Tuning an antibody Fv against UPF0235 protein E6H02_09830

The target was UPF0235 protein E6H02_09830, from the Terrabacteria group: MKLLTGRMRVSVHVTPRARRAGIDRVEHNRFRVAVTAPPREGLANKAVVELLAEYFHVPRSRVRIIRGQAGRRKIVEISE

The starting binder was an antibody Fv: VH: QVQLQESGAELVRPGASVKLSCKASGYTFTFHYMNWVKQRPGQGLEWIGNIDPKKGETNYNQKFKDKATLTVDKSSNTAYIQLSSPTSEDSAVYYCTRPGPELSYWGQGTTLTVSA VL: DIQLTQSPALMSASPGEKVTMTCSASSSVYFMYWYQQKPRSSPKPWIYLTSNLVSGVPARFSGSGSGTSYSLTISSMEAEDAATYYCQQSKSGRWTFGGGTKLELK

A model of the two together, with the target as the first chain:
């Protein structure tokens, strides 16, 4: 995956309360993400951000959920 | 294509501060952490730390917290490591490396020799 | 920080033998990375995201694992596989390396 402008958006389907954290790339810009965190008080969202930041090797501040904060389907931006 | 070009070999006396450089090209310099790795002769790899080139924020291995200072110059796409009060234990090859999800890029390494 | 323990520190294998080396983490990580290093050379990325081979790495290599337990396997040893292999993790942007497994041709 290449970053042409230092910014990209990916779609993410999240499974909260999973037995183990994991990330699968389904397509170039589509991911399935499992987190052990419960889907409350933003805990699952924080775990998703952390896992994607590690996957892409970028500072956590570069990873932001821009749509779907309350749902399992999210759009996440990795930016400069 | 991504390239990390490190500065040339250095020979210094103990206590003489030294600054090594790593010039990056072929990607957006401010997007990824830049990491530094030390390897003494015949020994394993040690992570020194990294720097967020956009904000200048650093993370250090505790072992190197009082030894190494990581900085960047965004205008020249160059990362630096400065070693304070070098001793013979600082004689090593120093690598800069920029990780990616599929391929990490490594400089060729800079050999530092601290002679007594 | 997360400590990585590689086992064994030193091993030998004859051509054709299956080789397995391990990397144990002191706490759970998401991914493991492996590097091959030969004398007088820089480390070469070898396996990324636990199980993916870097382009050019022979298909006899594989990586596996999850949580705290990871391994690198060579299905059939070849002479050029003699090298030191390092594991590395990157959780929370902080790296640690294992101490290395030196693989020698027997």

All structures and effects on binding described here came from computation, not experiment. Numbering is sequential along each chain. Binder residues are labelled heavy or light, and all others belong to the target.

The site centred on target Y55, F56, H57, V58 and P59. On one side, the heavy chain reached R62 and the stretch from I78 to E80. On the other, the light chain met A21, I23, L51 and E54. Each trial made one or more swaps in the parent sequence, meaning the best design so far, and only improvements were carried forward.

Trial 1 made the swap light G93→N in CDR-L3, and the predicted outcome for binding was essentially no change. Glycine had no steady contact, and asparagine only grazed target A53, H57 and V58, apparently adding little.

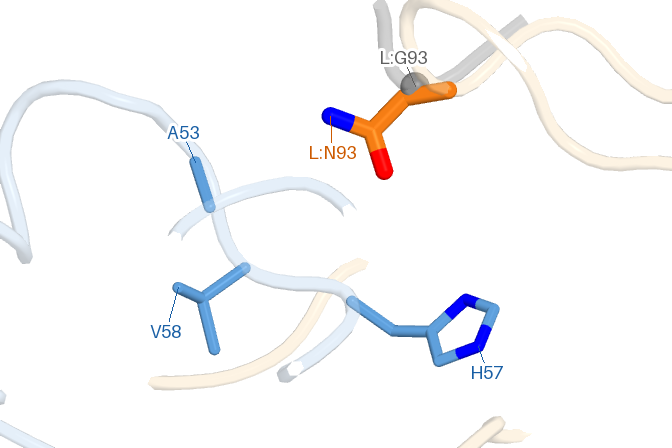
Light G93→N near target A53, H57 and V58, with the old side chain gray, the new one orange and target residues blue. Dashes in these pictures mark polar contacts in a single prediction; the description keeps to bonds found in a majority of the models.

For trial 2, heavy H32→F and Y33→I in CDR-H1 with heavy D52→I in CDR-H2, predicted binding was down. Both isoleucines kept the earlier packing around target P59, but the aspartate's salt bridge to R62 vanished, as did the backbone hydrogen bond from heavy T30 to that arginine. Leaving R62 without these partners was a plausible cost, though no swap was isolated.

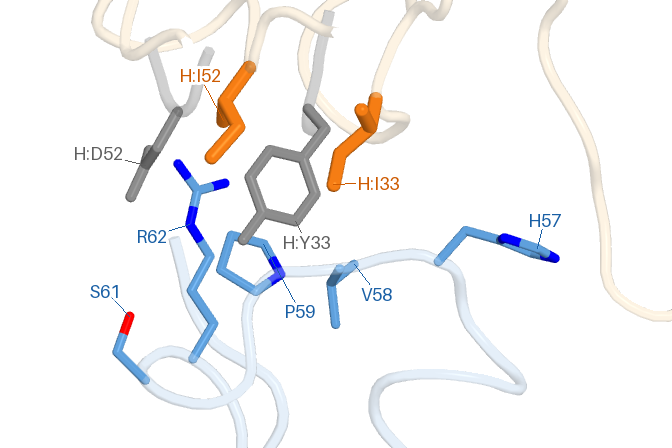
Heavy Y33→I and D52→I near target V58, P59 and R62.

Trial 3 paired heavy Y33→E with heavy P101→F in CDR-H3, and computed affinity declined steeply. The tyrosine had rested on target V58 and P59, and the proline on Y55 and F56. The variant could not be placed reliably on the target, so there were no new contacts to interpret.

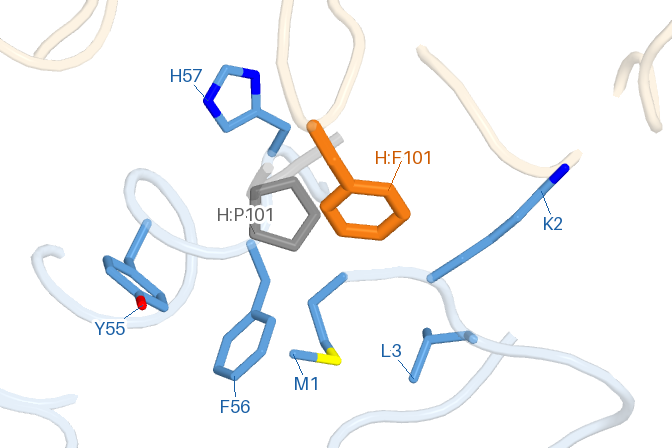
Heavy P101→F near target Y55, F56 and H57.

Once heavy K54→D in CDR-H2 and light L49→Y in CDR-L2 were made in trial 4, the binder was expected to grip more loosely than the parent sequence. Aspartate formed a salt bridge with target R62, and tyrosine added a hydrogen bond to the backbone of Y55. These gains may not have repaid the loss of the lysine's packing and its hydrogen bond to the E80 backbone.

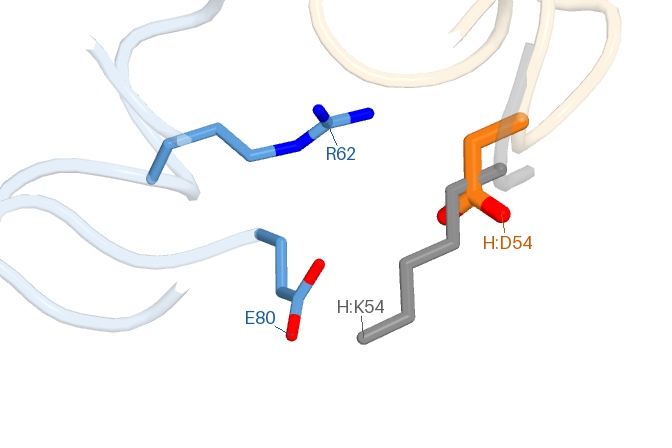
Heavy K54→D near target R62 and E80.

Trial 5 introduced light S90→E in CDR-L3, and the predicted outcome was a large decline. Serine's hydrogen bond to target E54 gave way to one with H57, and the backbone of light K91 also lost its bond to E54. A longer side chain probably fitted poorly here, and negative charge near E54 may have added to the cost.

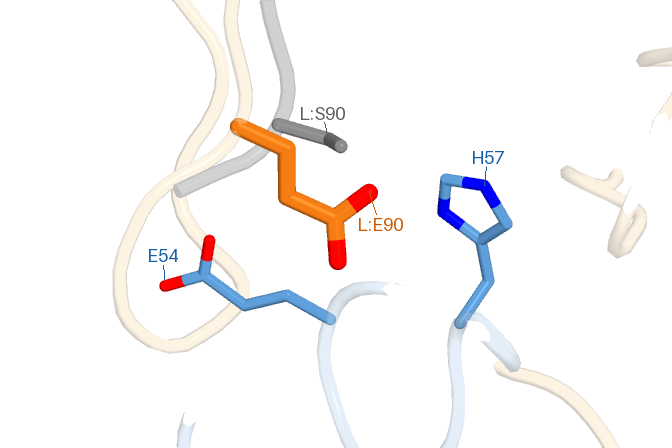
Light S90→E near target E54 and H57.

The prediction for trial 6, heavy Y33→W, heavy E102→Q and light Y30→K, was that binding fell sharply. The original residues had supplied, respectively, packing on target V58 and P59, a salt bridge from CDR-H3 to R25, and packing from CDR-L1 on A21, L51 and E54. Neutral glutamine cannot form a salt bridge, but without a trustworthy model of the complex, the cause stayed open.

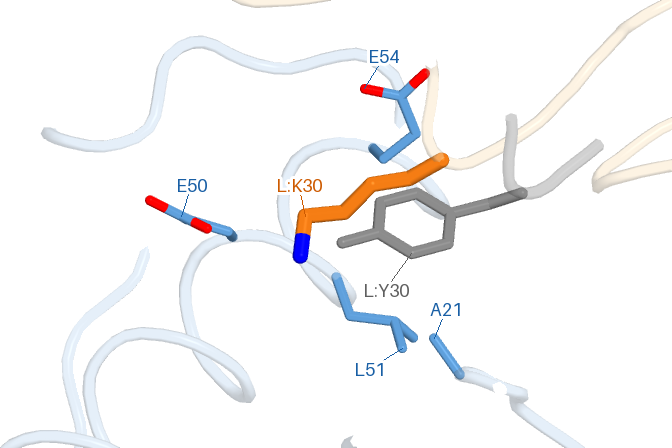
Light Y30→K near target A21, E50, L51 and E54.

In trial 7, heavy P99→A in CDR-H3 left computed affinity about level with the parent sequence. Alanine lay against target H57 as proline had, suggesting that the ring was dispensable.

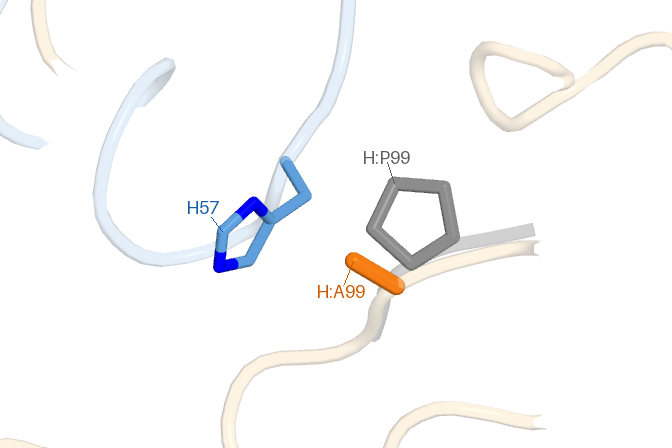
Heavy P99→A near target H57.

With light Y33→N in CDR-L1, the binder of trial 8 was expected to grip about as tightly as before. The tyrosine's packing and hydrogen bond with target H57 disappeared. New hydrogen bonds from CDR-H1 to F56, H57 and R62 may have compensated.

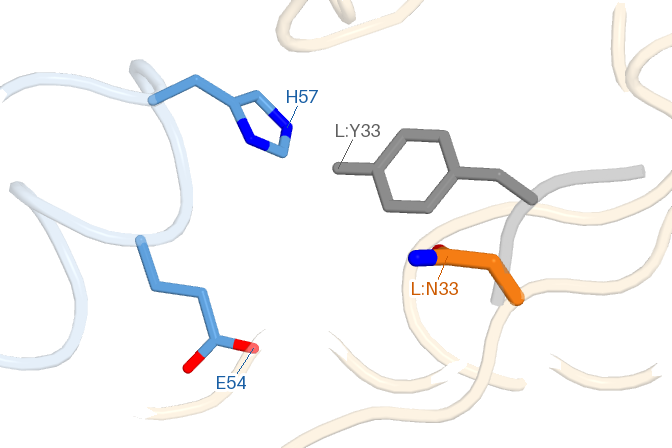
Light Y33→N near target E54 and H57.

Trial 9 made the swap heavy P99→D, and the modelled result was a decline in binding. Aspartate scarcely reached target H57, and heavy-chain contacts with Y55, V58 and I78 were lost elsewhere. Since proline and alanine both served, this position seemed to prefer a compact nonpolar residue.

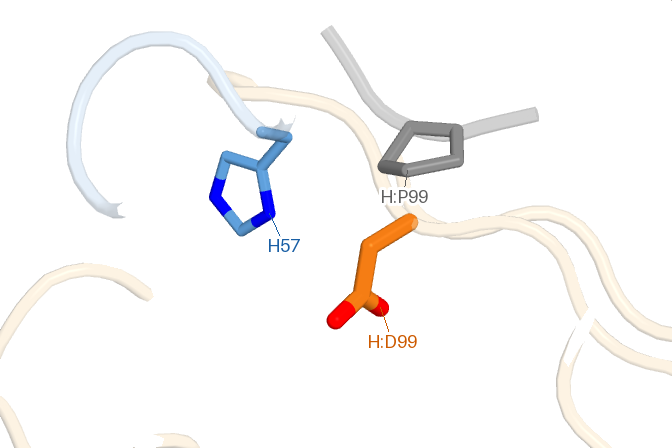
Heavy P99→D near target H57.

For trial 10, heavy H32→F with heavy P99→A, predicted binding was up, and this became the parent sequence. Histidine had only brushed the target, whereas phenylalanine settled against hydrophobic L3 and V58. Alanine kept the H57 contact, while light S90 lost its hydrogen bond to E54. Because the alanine alone had been neutral, the phenylalanine probably contributed. It may have needed that partner, however, since amid the swaps of trial 2 it had only skimmed target M1.

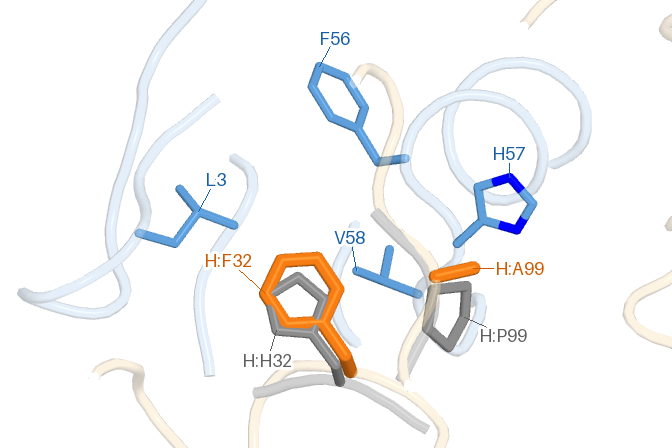
Heavy H32→F and P99→A near target L3, F56, H57 and V58.

Trial 11 combined light Y30→F and light S90→I, and computed affinity declined from the new parent sequence. Phenylalanine added contact with target E50 and isoleucine pressed on E54, but heavy F31 and F32 lost target L3, and light F31 lost target Y55. As in trial 5, extra bulk at light position 90 was a suspect, although here it was not tested alone.

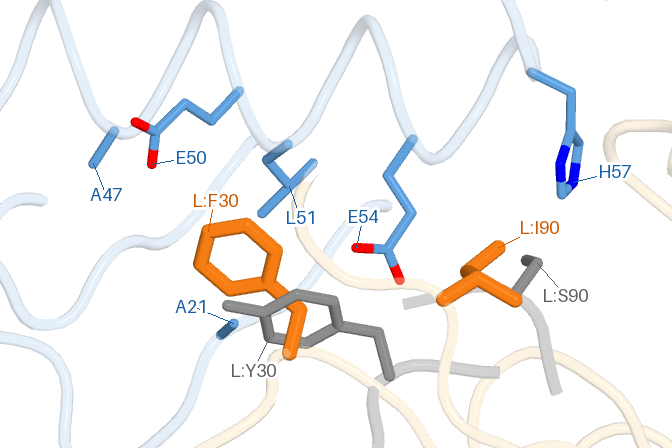
Light Y30→F and S90→I near target A21, E50, L51, E54 and H57.

Once heavy T30→V, light F31→I and light L49→F were made in trial 12, a looser grip was predicted. Valine kept the CDR-H1 backbone hydrogen bond to target R62, and both light residues still met Y55. However, isoleucine did not reach I23, and light K91 lost its backbone bond to E54. Either loss could have mattered.

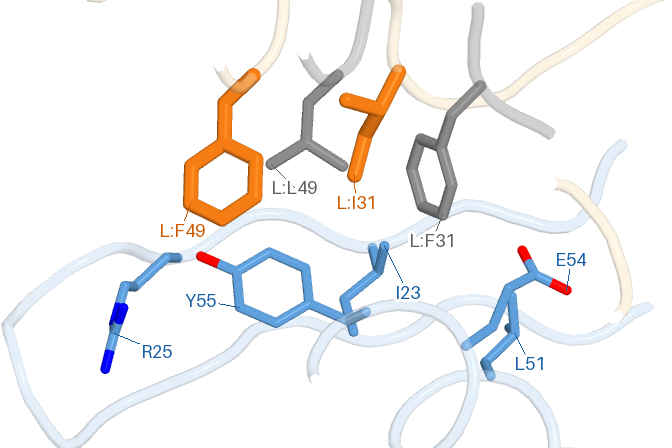
Light F31→I and L49→F near target I23, E54 and Y55.

Trial 13 made the swap heavy F31→V in CDR-H1, and the predicted outcome was an improvement, so it entered the parent sequence. Valine retained target L3 and E80 but gave up V58, R62, I78 and S79, while heavy K54 came close to the like charge of R62. The contacts did not explain this gain.

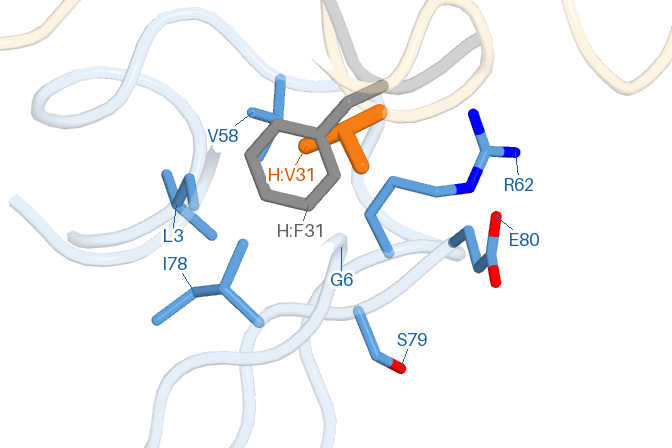
Heavy F31→V near target L3, V58, R62, I78, S79 and E80.

For trial 14, heavy V31→F with light Y30→A and light F31→L, predicted binding was up, and all three swaps were carried forward. The restored phenylalanine again covered target V58, R62 and I78 to E80. In CDR-L1, alanine largely withdrew from A21, L51 and E54, while leucine kept I23 and Y55. This design differed from that of trial 10 only by the light swaps, so that pair jointly earned the gain over it. Smaller side chains may have let the loop sit more comfortably.

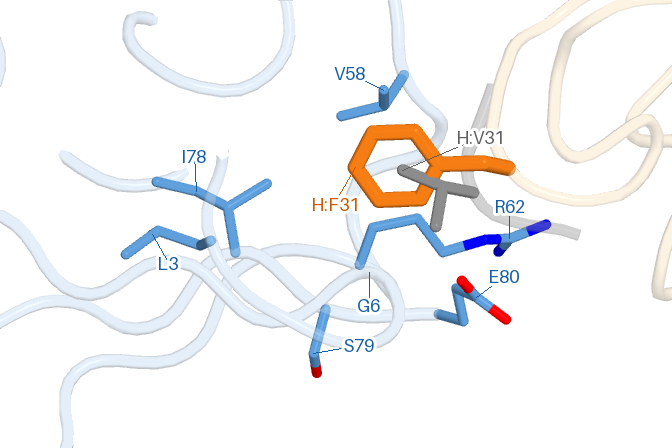
Heavy V31→F near target L3, V58, R62, I78, S79 and E80.

In trial 15, heavy K55→Y in CDR-H2 brought no real departure in computed affinity. Lysine had only skimmed target S61, and tyrosine stayed similarly marginal beside S61 and R62.

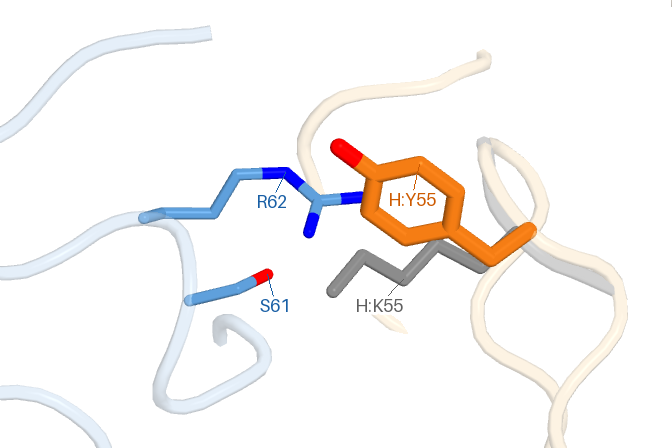
Heavy K55→Y near target S61 and R62.

With light S90→W, the binder of trial 16 was expected to grip far more loosely than the parent sequence. Tryptophan leaned on target E54 and H57, which serine had hardly touched, but the backbone-to-backbone hydrogen bond between heavy Y33 and target H57 was lost. Crowding was a likely explanation, consistent with both earlier enlargements at this position.

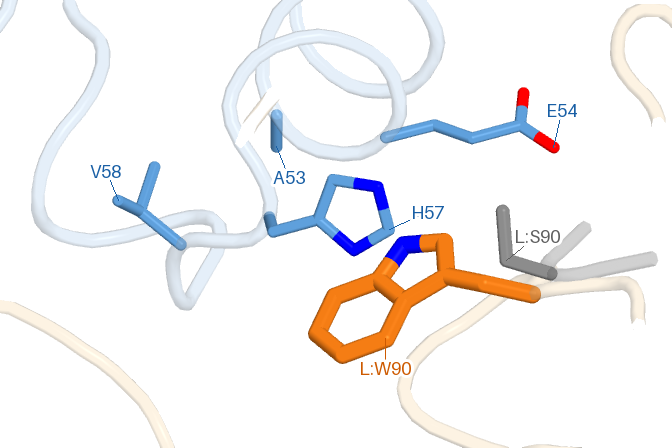
Light S90→W near target A53, E54, H57 and V58.

Trial 17 made the swap heavy K55→T, and predicted binding was essentially unchanged. Threonine held no steady contact, which again suggested that this position lay outside the working interface.

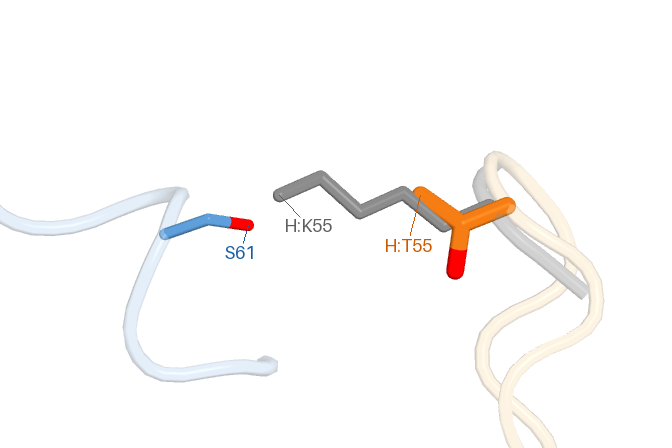
Heavy K55→T near target S61.

The best design came from trial 14 and was predicted to bind far better than the start. It carried heavy H32→F, heavy P99→A, light Y30→A and light F31→L: VH: QVQLQESGAELVRPGASVKLSCKASGYTFTFFYMNWVKQRPGQGLEWIGNIDPKKGETNYNQKFKDKATLTVDKSSNTAYIQLSSPTSEDSAVYYCTRAGPELSYWGQGTTLTVSA VL: DIQLTQSPALMSASPGEKVTMTCSASSSVALMYWYQQKPRSSPKPWIYLTSNLVSGVPARFSGSGSGTSYSLTISSMEAEDAATYYCQQSKSGRWTFGGGTKLELK

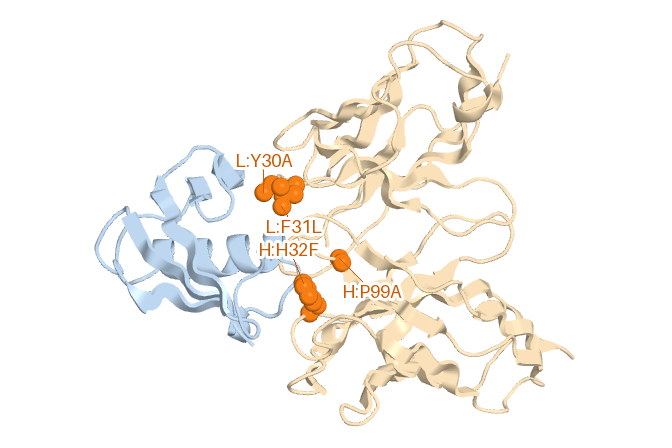
The whole final complex, with the target pale blue, the binder pale orange and side chains that differ from the start as orange spheres.

Overall, the predictions favored nonpolar packing across target Y55 to P59. That meant aromatic residues at heavy 32 and 33, alanine or proline rather than aspartate at heavy 99, and proline at heavy 101, along with leucines at light 31 and 49 against target Y55. Leucine at light 31 also reached target I23 and did well paired with a small residue at light 30. Heavy 31 accepted either phenylalanine or valine.

Around this core, the favored designs kept salt bridges from heavy D52 to target R62 and from heavy E102 to target R25, plus the hydrogen bond from heavy K54 to target E80. These binder residues, like heavy Y33, heavy P101 and light L49, were only changed in combinations, so their individual worth remained uncertain. The swaps at heavy 55, light 33 and light 93 made little difference. The clearest thing to avoid was a bulky or acidic replacement for light S90 beside target E54, where new contacts came with weaker predicted binding.